Designing a nanobody against a Marinobacterium ribosomal subunit interface protein

A site made of a strand, a loop and a helix asks a binder to satisfy backbone hydrogen bonds, cover nonpolar side chains and accommodate charges of both signs, all close together. That was the problem posed by this ribosomal subunit interface protein from Marinobacterium. Nothing was tested at the bench, and all structures and effects on binding are model predictions.

Target sequence: MITAVMFRHGIENPEAMERIRSRLQRLESRSERIRRVDVVLDKVSYAGEPSLNYQCHISFRGTEKRDLDIYADKRQADMAIDDAFDRLNTALKSGLIRRMRKRR

Starting nanobody: QVQLVESGGGLVQTGDSLRLSCAASGRTSSIYYMGWFRQAPGKERELVAAIRWSGGTPYYADFAKGRFTISRDNAKNMLYLRMSSLKPEDTAVYYCAAYALRPVGGDSSVNFYWGQGTQVTVSS

The two are predicted to dock like this:
Amino acid sequence: MITAVMFRHGIENPEAMERIRSRLQRLESRSERIRRVDVVLDKVSYAGEPSLNYQCHISFRGTEKRDLDIYADKRQADMAIDDAFDRLNTALKSGLIRRMRKRR
Amino acid sequence: QVQLVESGGGLVQTGDSLRLSCAASGRTSSIYYMGWFRQAPGKERELVAAIRWSGGTPYYADFAKGRFTISRDNAKNMLYLRMSSLKPEDTAVYYCAAYALRPVGGDSSVNFYWGQGTQVTVSS
């Protein structure tokens, strides 16, 4: 599994780095069908929308052209990271169940 | 690229102290953050302590607070973990890690580097 982690707009911090690293390590140990996972943490501001401050984007590239893009927007970086990875895990679980049924 | 080599592990008794060392080499100017992790058999690797390479207040996991001290020597590119009041539950392979930043336009790409680990065994 190839991984890339990027911080935009100068928001790098050790706590976010470690949270992403831990999530990627757990993801890698669970699946051999992952080609690439890119994680981008960004600080976002929308016109007329003052409440969302952090966005975690996960770009997942699996085998057999299974590709997913997840965007999680939260007030805190750790919450955005957790939400993005939780949603990725849910999507991968659903796809795994479908593939297991199909592989009969 | 950054290379990390741990040393200082061994077999000790409950209550003993031990100092782990990590030598960093290669493109060490890119290092932003370094830390110690540990992995006990059957458990996931967990953060023990970490420090920004430029300095500042170190981070400690709850189990390490008051017992472990992380420190660095910039001139030697060394990271240390002094462990005191060791307990059997501290038994694990201890890993040195570095988080390096690479500018990509206005953004920062992060690379994670790991040493091979050093075994710490604490007998009762």

Residues are numbered sequentially along each chain, not by an antibody scheme. In the starting design, the first running best, CDR3 ran beside target strand residues Val5 to Arg8. CDR1, other CDR3 residues and the framework met the target's loop at Glu12 and its helix from Pro14 to Arg26.

Step 1. L101H and D107W, both in CDR3, ranked far worse than the start. Leu101 had rested against target Glu12, while Asp107 had touched Met6 and formed a salt bridge with Arg8. Tryptophan cannot supply that negative charge, a plausible cost, but the variant could not be placed reliably on the target.

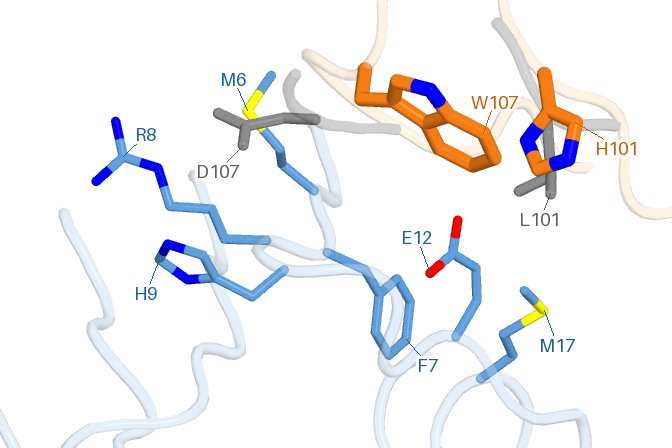
D107W and L101H, laid onto the earlier pose near target Met6, Arg8 and Glu12, with old side chains gray, new ones orange and target residues blue. Each close-up shows one of several predicted models, with close polar atoms joined by dashes; a bond that most other predictions lack is treated as absent in the text.

Step 2. D107L with F112K was predicted to weaken binding greatly. Leucine removed the charge facing target Arg8, and lysine replaced a CDR3 ring that had lain against target Val5 and Arg21. The new arrangement was uncertain, though a positive charge beside Arg21 would probably be unwelcome.

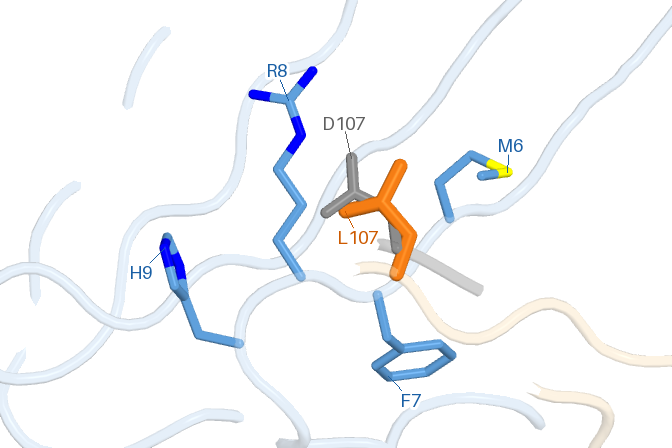
D107L beside target Met6, Phe7, Arg8 and His9.

Step 3. The CDR3 substitutions Y99N, V104F, D107S and S109M together ranked worse. Tyr99 had covered target Met17 and Glu18 and hydrogen-bonded to the latter. Along the target strand, Val104 had met Met6, Asp107 had paired with Arg8, and Ser109 had grazed Val5 and Met6. With no dependable structure, the loss could not be traced to any one change.

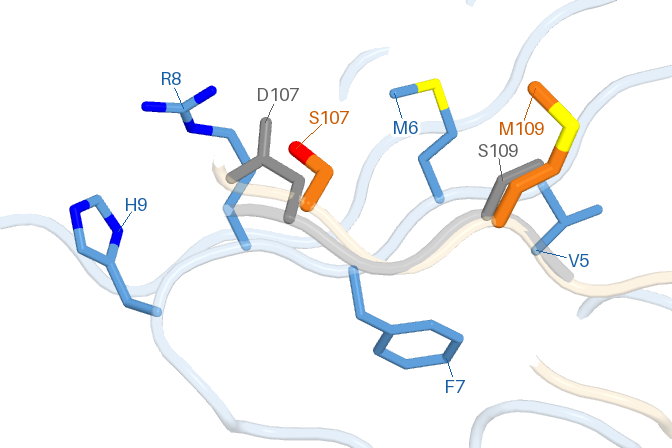
D107S and S109M along target residues Val5 to His9.

Step 4. With Y32S, Y33G, S108T and V110W, the modelled interface deteriorated sharply. The CDR1 tyrosines had covered target Glu12, Pro14 and Met17, while Ser108 and Val110 had made backbone hydrogen bonds with target Phe7 and Val5. No clear binding mode emerged. The changes may have left a gap under CDR1 while crowding the strand pairing.

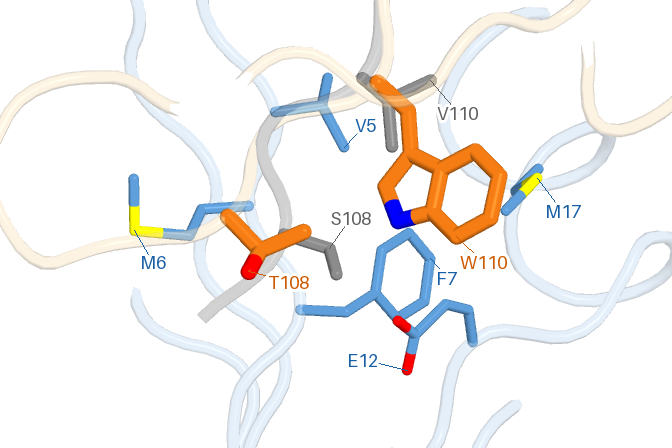
V110W and S108T, overlaid on the earlier pose near target Val5, Phe7 and Glu12.

Step 5. Y33K and Y99G were predicted to destabilize the complex severely. Both removed rings from the target helix, Tyr33 from Pro14 and Tyr99 from Met17 and Glu18. The variant's contacts were unresolved, but a flexible lysine and a glycine seem poor replacements for broad, flat surfaces.

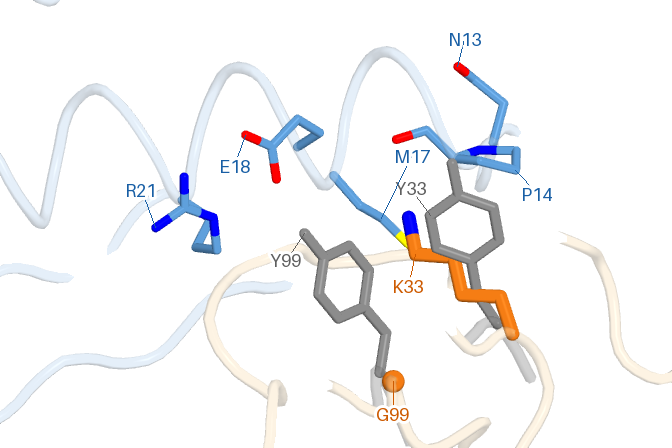
Y99G and Y33K, overlaid on the earlier pose near target Pro14, Met17 and Glu18.

Step 6. Combining R52M, Y99Q, L101M and S109N ranked far worse. Arg52 in CDR2 had only brushed target Pro14, and Ser109 was similarly peripheral. Tyr99 on the target helix and Leu101 at target Glu12 had more contact to lose, which makes them likelier causes, although no trustworthy pose was available to check this.

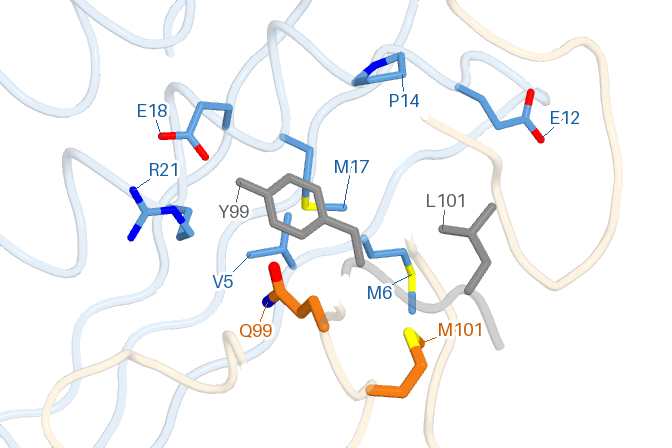
Y99Q and L101M with target Glu12, Met17, Glu18 and Arg21.

Step 7. Y33K, R52Y, Y99H and D107E greatly weakened predicted binding. The first three altered the nanobody surface facing target Pro14, Met17 and Glu18, while the last lengthened the acid paired with Arg8. The complex was too uncertain to show whether the helix or the strand contacts suffered more.

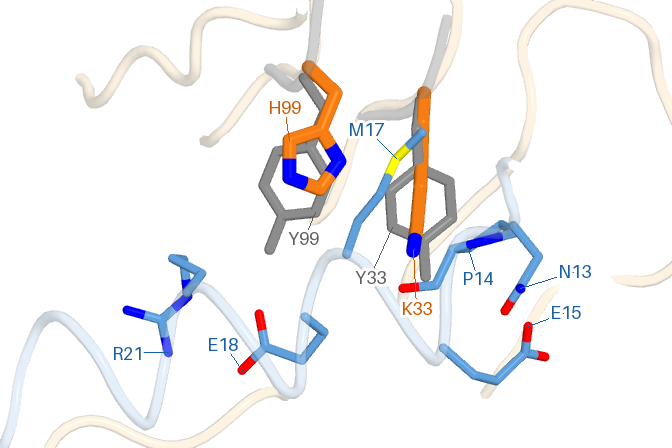
Y99H and Y33K, superimposed on the earlier pose beside target Pro14, Met17 and Glu18.

Step 8. D107E and F112L ranked far worse. They preserved the negative charge facing target Arg8 and the nonpolar character facing Val5 and Arg21, yet the nanobody had no well-defined placement. This suggests that reach or shape mattered at one or both positions, beyond chemical class.

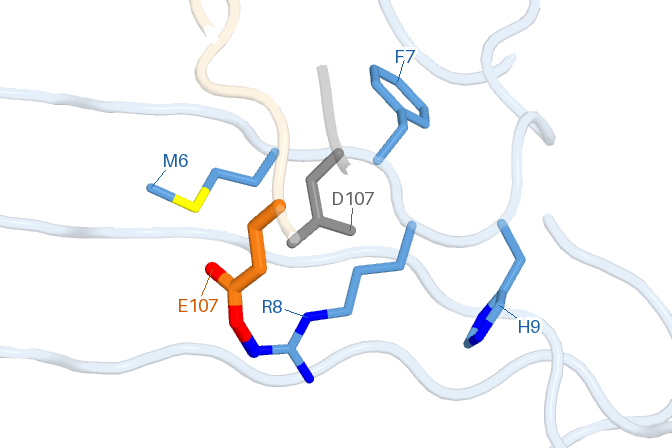
D107E next to target Met6, Arg8 and His9.

Step 9. P103R and G106S, in CDR3, were predicted to strengthen binding greatly. Neither original residue had held a steady contact. Arg103 now formed a salt bridge with target Glu12, and Ser106 lay against His9 and made backbone hydrogen bonds with His9 and Gly10. Because those bonds used the main chain, serine may have helped by favoring a suitable loop shape, as may the removal of proline. Nanobody Asp107 also gained a bond to the His9 backbone and Tyr32 reached Pro14, while Leu101 left Glu12 and Asp107 left Met6. Both substitutions entered the running best.

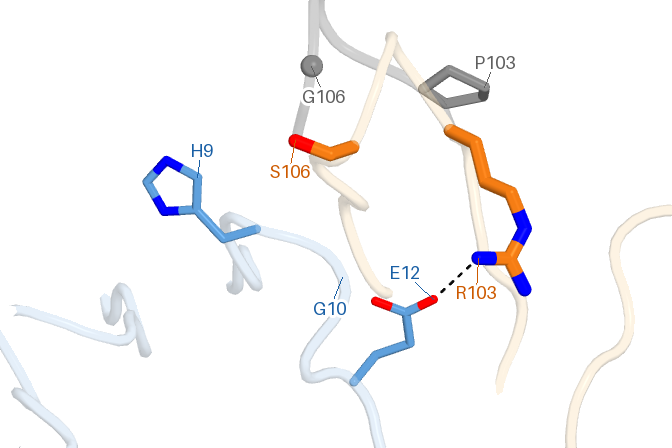
G106S and P103R at target His9, Gly10 and Glu12.

Step 10. Y33D, Y99D, S106I and S109D ranked far worse than the new running best. Aspartates replaced the rings on the target helix and the serine near target Val5 and Met6, and branched isoleucine replaced the serine bonded to the loop. The geometry was unreliable, but lost nonpolar contact and repulsion between nanobody Asp99 and target Glu18 are reasonable suspects.

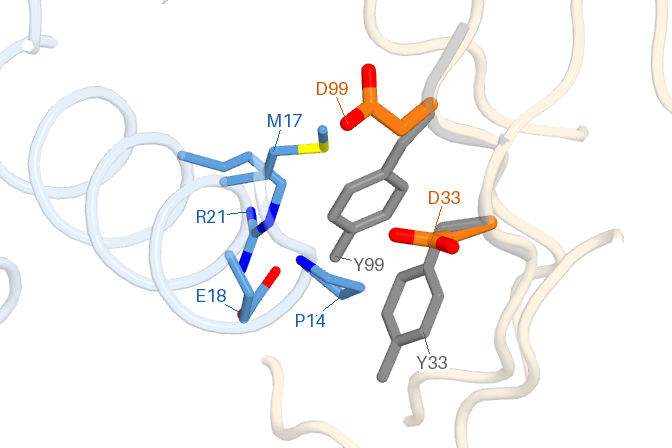
Y99D and Y33D, laid onto the earlier pose near target Pro14, Met17 and Glu18.

Step 11. T57S with Y99F made the modelled interface deteriorate sharply. Position 57 in CDR2 had no steady target contact before or after. Phe99 kept target Met17 and reached Pro14, but lost both the contact and the hydrogen bond with Glu18. That shift may explain the result, although Y99F was not tested alone.

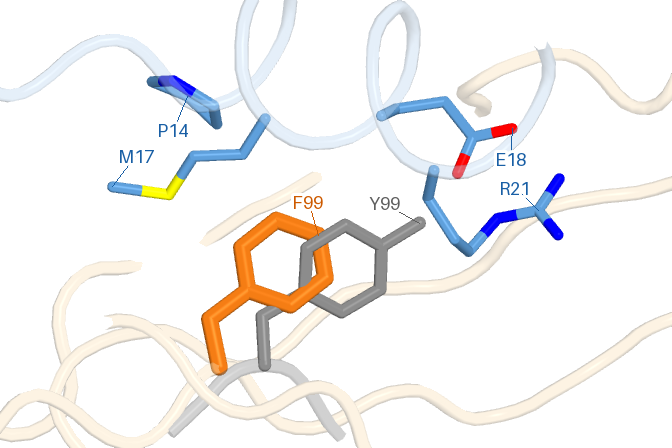
Y99F among target Pro14, Met17, Glu18 and Arg21.

Step 12. L101M and S106T were predicted to destabilize the complex substantially. Met101 touched target Glu12 where leucine had touched Met17, and nanobody Tyr32 lost Pro14. Thr106 retained serine's backbone bonds with target His9 and Gly10. These modest differences did not explain so large a drop.

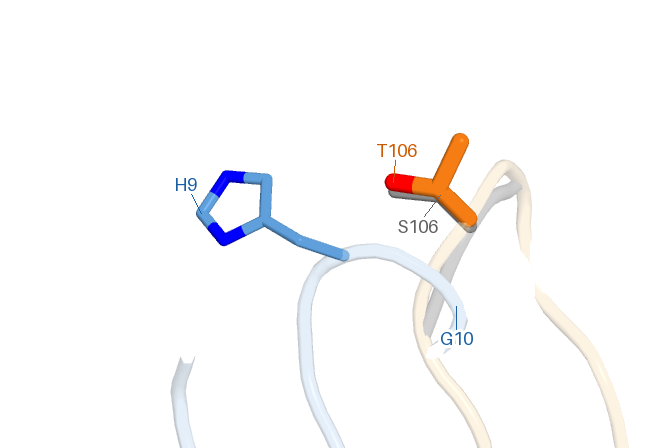
S106T beside target His9 and Gly10.

Step 13. Y32V plus D107N ranked far worse. Valine shrank the side chain that had covered target Pro14 and Met17, while asparagine kept roughly the shape of Asp107 but removed the charge beside target Arg8. Either could have mattered, and the new contacts could not be established.

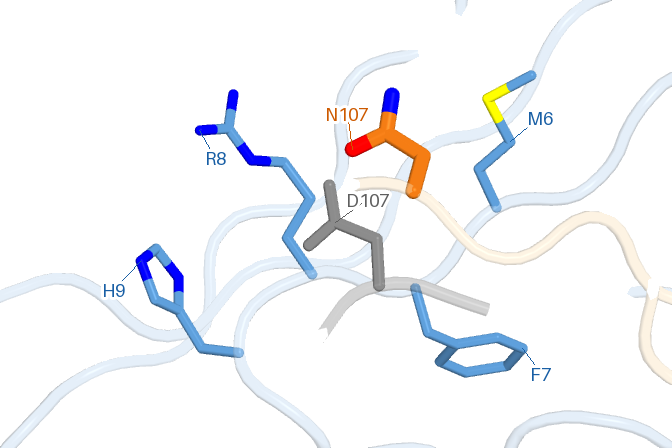
D107N with target Met6, Phe7, Arg8 and His9.

Step 14. After L101I, R103P, S106G and F112Y, predicted binding was much weaker. Reverting positions 103 and 106 removed the salt bridge to target Glu12 and the backbone bonds to His9 and Gly10, and nanobody Asp107 lost its bond to His9. There were gains too: Ile101 reached target Glu12, Tyr112 hydrogen-bonded to the Met17 backbone, Tyr99 bonded to Arg21, and Asp107 regained Met6. These apparently could not offset the loosened hold on the target loop.

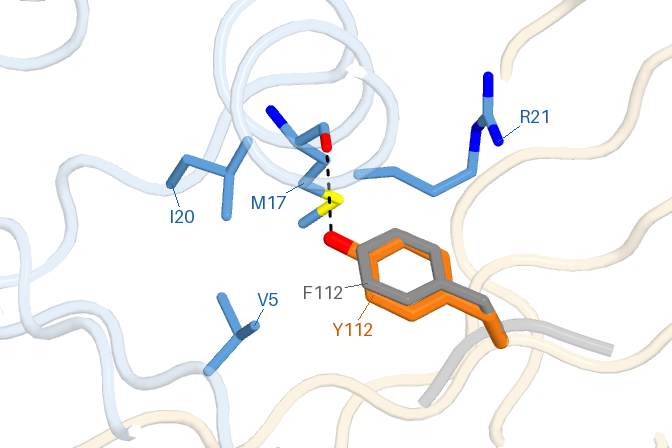
F112Y near target Val5, Met17, Ile20 and Arg21.

Step 15. Y33F and Y99G ranked far worse. Phenylalanine preserved a ring at the position facing target Pro14, whereas glycine removed the whole side chain that had covered Met17 and Glu18. The latter seems the likelier cause, though the variant's position on the target remained undetermined.

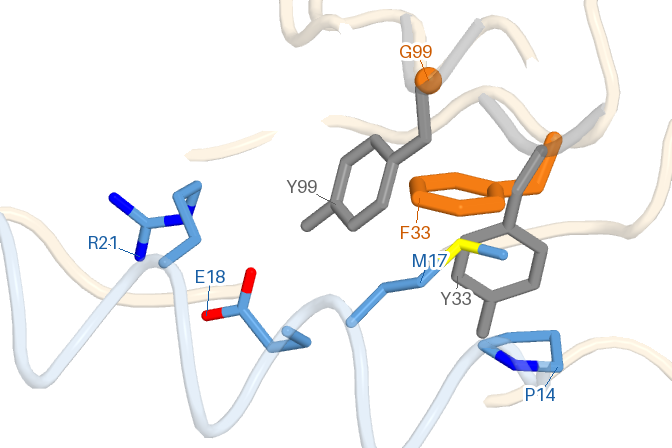
Y33F and Y99G, superimposed on the earlier pose near target Pro14, Met17 and Glu18.

Step 16. With Y33L and S109I, the modelled interface improved. Leu33 maintained contact with target Pro14, so a ring was not essential there. Ile109 settled against target Met6, which serine had only skimmed, and this nonpolar pairing plausibly helped. Nanobody Tyr99 also gained contact with Arg21 and Asp107 with Met6, while Ser106 kept its backbone bond to His9 but no longer nestled against it. Both substitutions were carried forward.

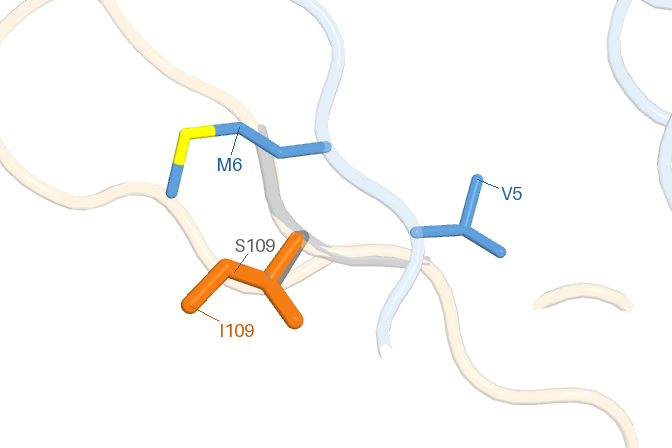
S109I beside target Val5 and Met6.

Step 17. S106L, S108W, I109V and F112E were predicted to destabilize the complex greatly. The first three changed the CDR3 segment lying along target Met6 to His9, with tryptophan replacing a serine that had hydrogen-bonded to Glu12. Glutamate at 112 might have paired with target Arg21, but it sacrificed the ring against Val5. No reliable structure was obtained to separate these effects.

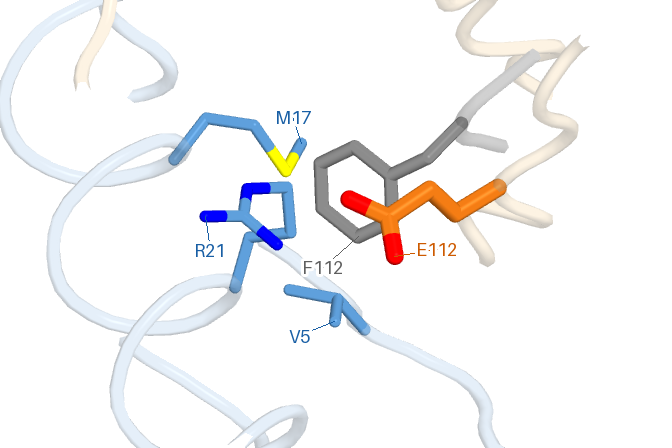
F112E with target Val5, Met17 and Arg21.

Step 18. S30T, Y99F, L101I and R103Y ranked better, and all were kept. Position 30 in CDR1 still made no steady contact. Phe99 lost the hydrogen bond to target Glu18 but stayed against Met17, Glu18 and Arg21, whereas in step 11 it had left Glu18. Ile101 kept target Glu12 and lost Met17, and Tyr103 only grazed Glu12 in place of the salt bridge. Framework Glu44 gained side-by-side contact with target Arg26, while nanobody Asp107 lost Met6. The contacts did not clearly explain the gain, but both lost polar interactions were evidently dispensable in this setting.

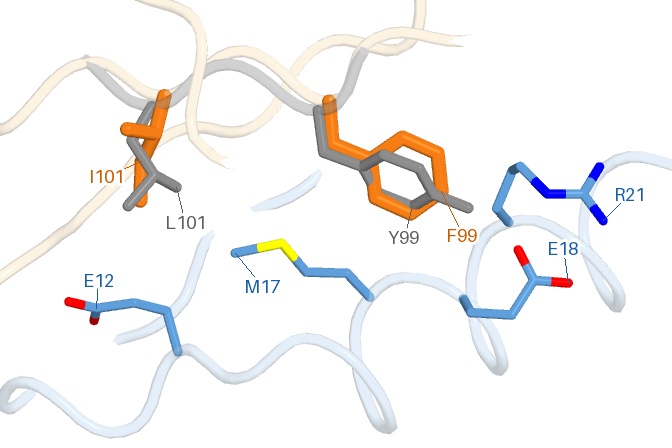
Y99F and L101I with target Glu12, Met17, Glu18 and Arg21.

The design from step 18 was the overall best. It ranked far better than the start, had a confidently predicted interface, and carried S30T, Y33L, Y99F, L101I, P103Y, G106S and S109I.

Final nanobody: QVQLVESGGGLVQTGDSLRLSCAASGRTSTIYLMGWFRQAPGKERELVAAIRWSGGTPYYADFAKGRFTISRDNAKNMLYLRMSSLKPEDTAVYYCAAFAIRYVGSDSIVNFYWGQGTQVTVSS

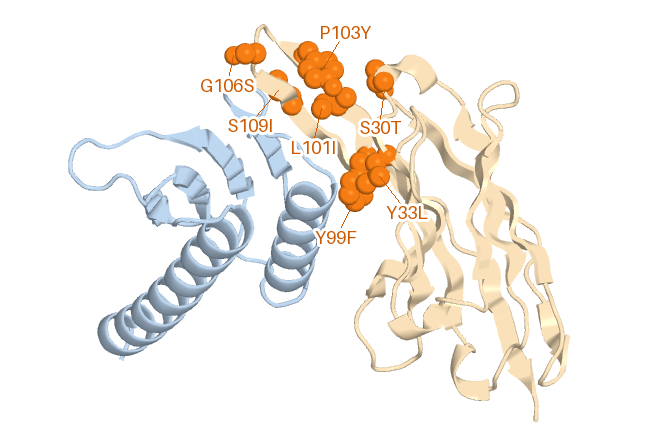
The whole final complex, with the target pale blue, the nanobody pale orange and side chains that differ from the start as orange spheres.

Against this target, the predictions favored a CDR3 whose backbone followed the strand and continued onto the loop: nanobody Val110 paired with target Val5, Ser108 with Phe7, and Ser106 with His9 and Gly10. Between those positions, they favored aspartate at 107 for target Arg8 and a nonpolar isoleucine at 109 for Met6.

On the target helix, the predictions favored aromatic or aliphatic cover. Nanobody Tyr32 and Leu33 met Pro14, a ring at 99 spanned Met17, Glu18 and Arg21, and Phe37, Phe112 and Trp114 lay against Arg21. Nanobody Glu44 supplied a complementary charge for target Arg26, while Ile101 covered Glu12 in the loop.

The predictions argued against replacing Asp107 or Phe112, even conservatively, putting small or polar residues at 99, placing a charge at 33, or enlarging Ser106, Ser108 or Val110. Every such substitution came with others, so these cautions rest on the behavior of combinations and remain inferences for any single position.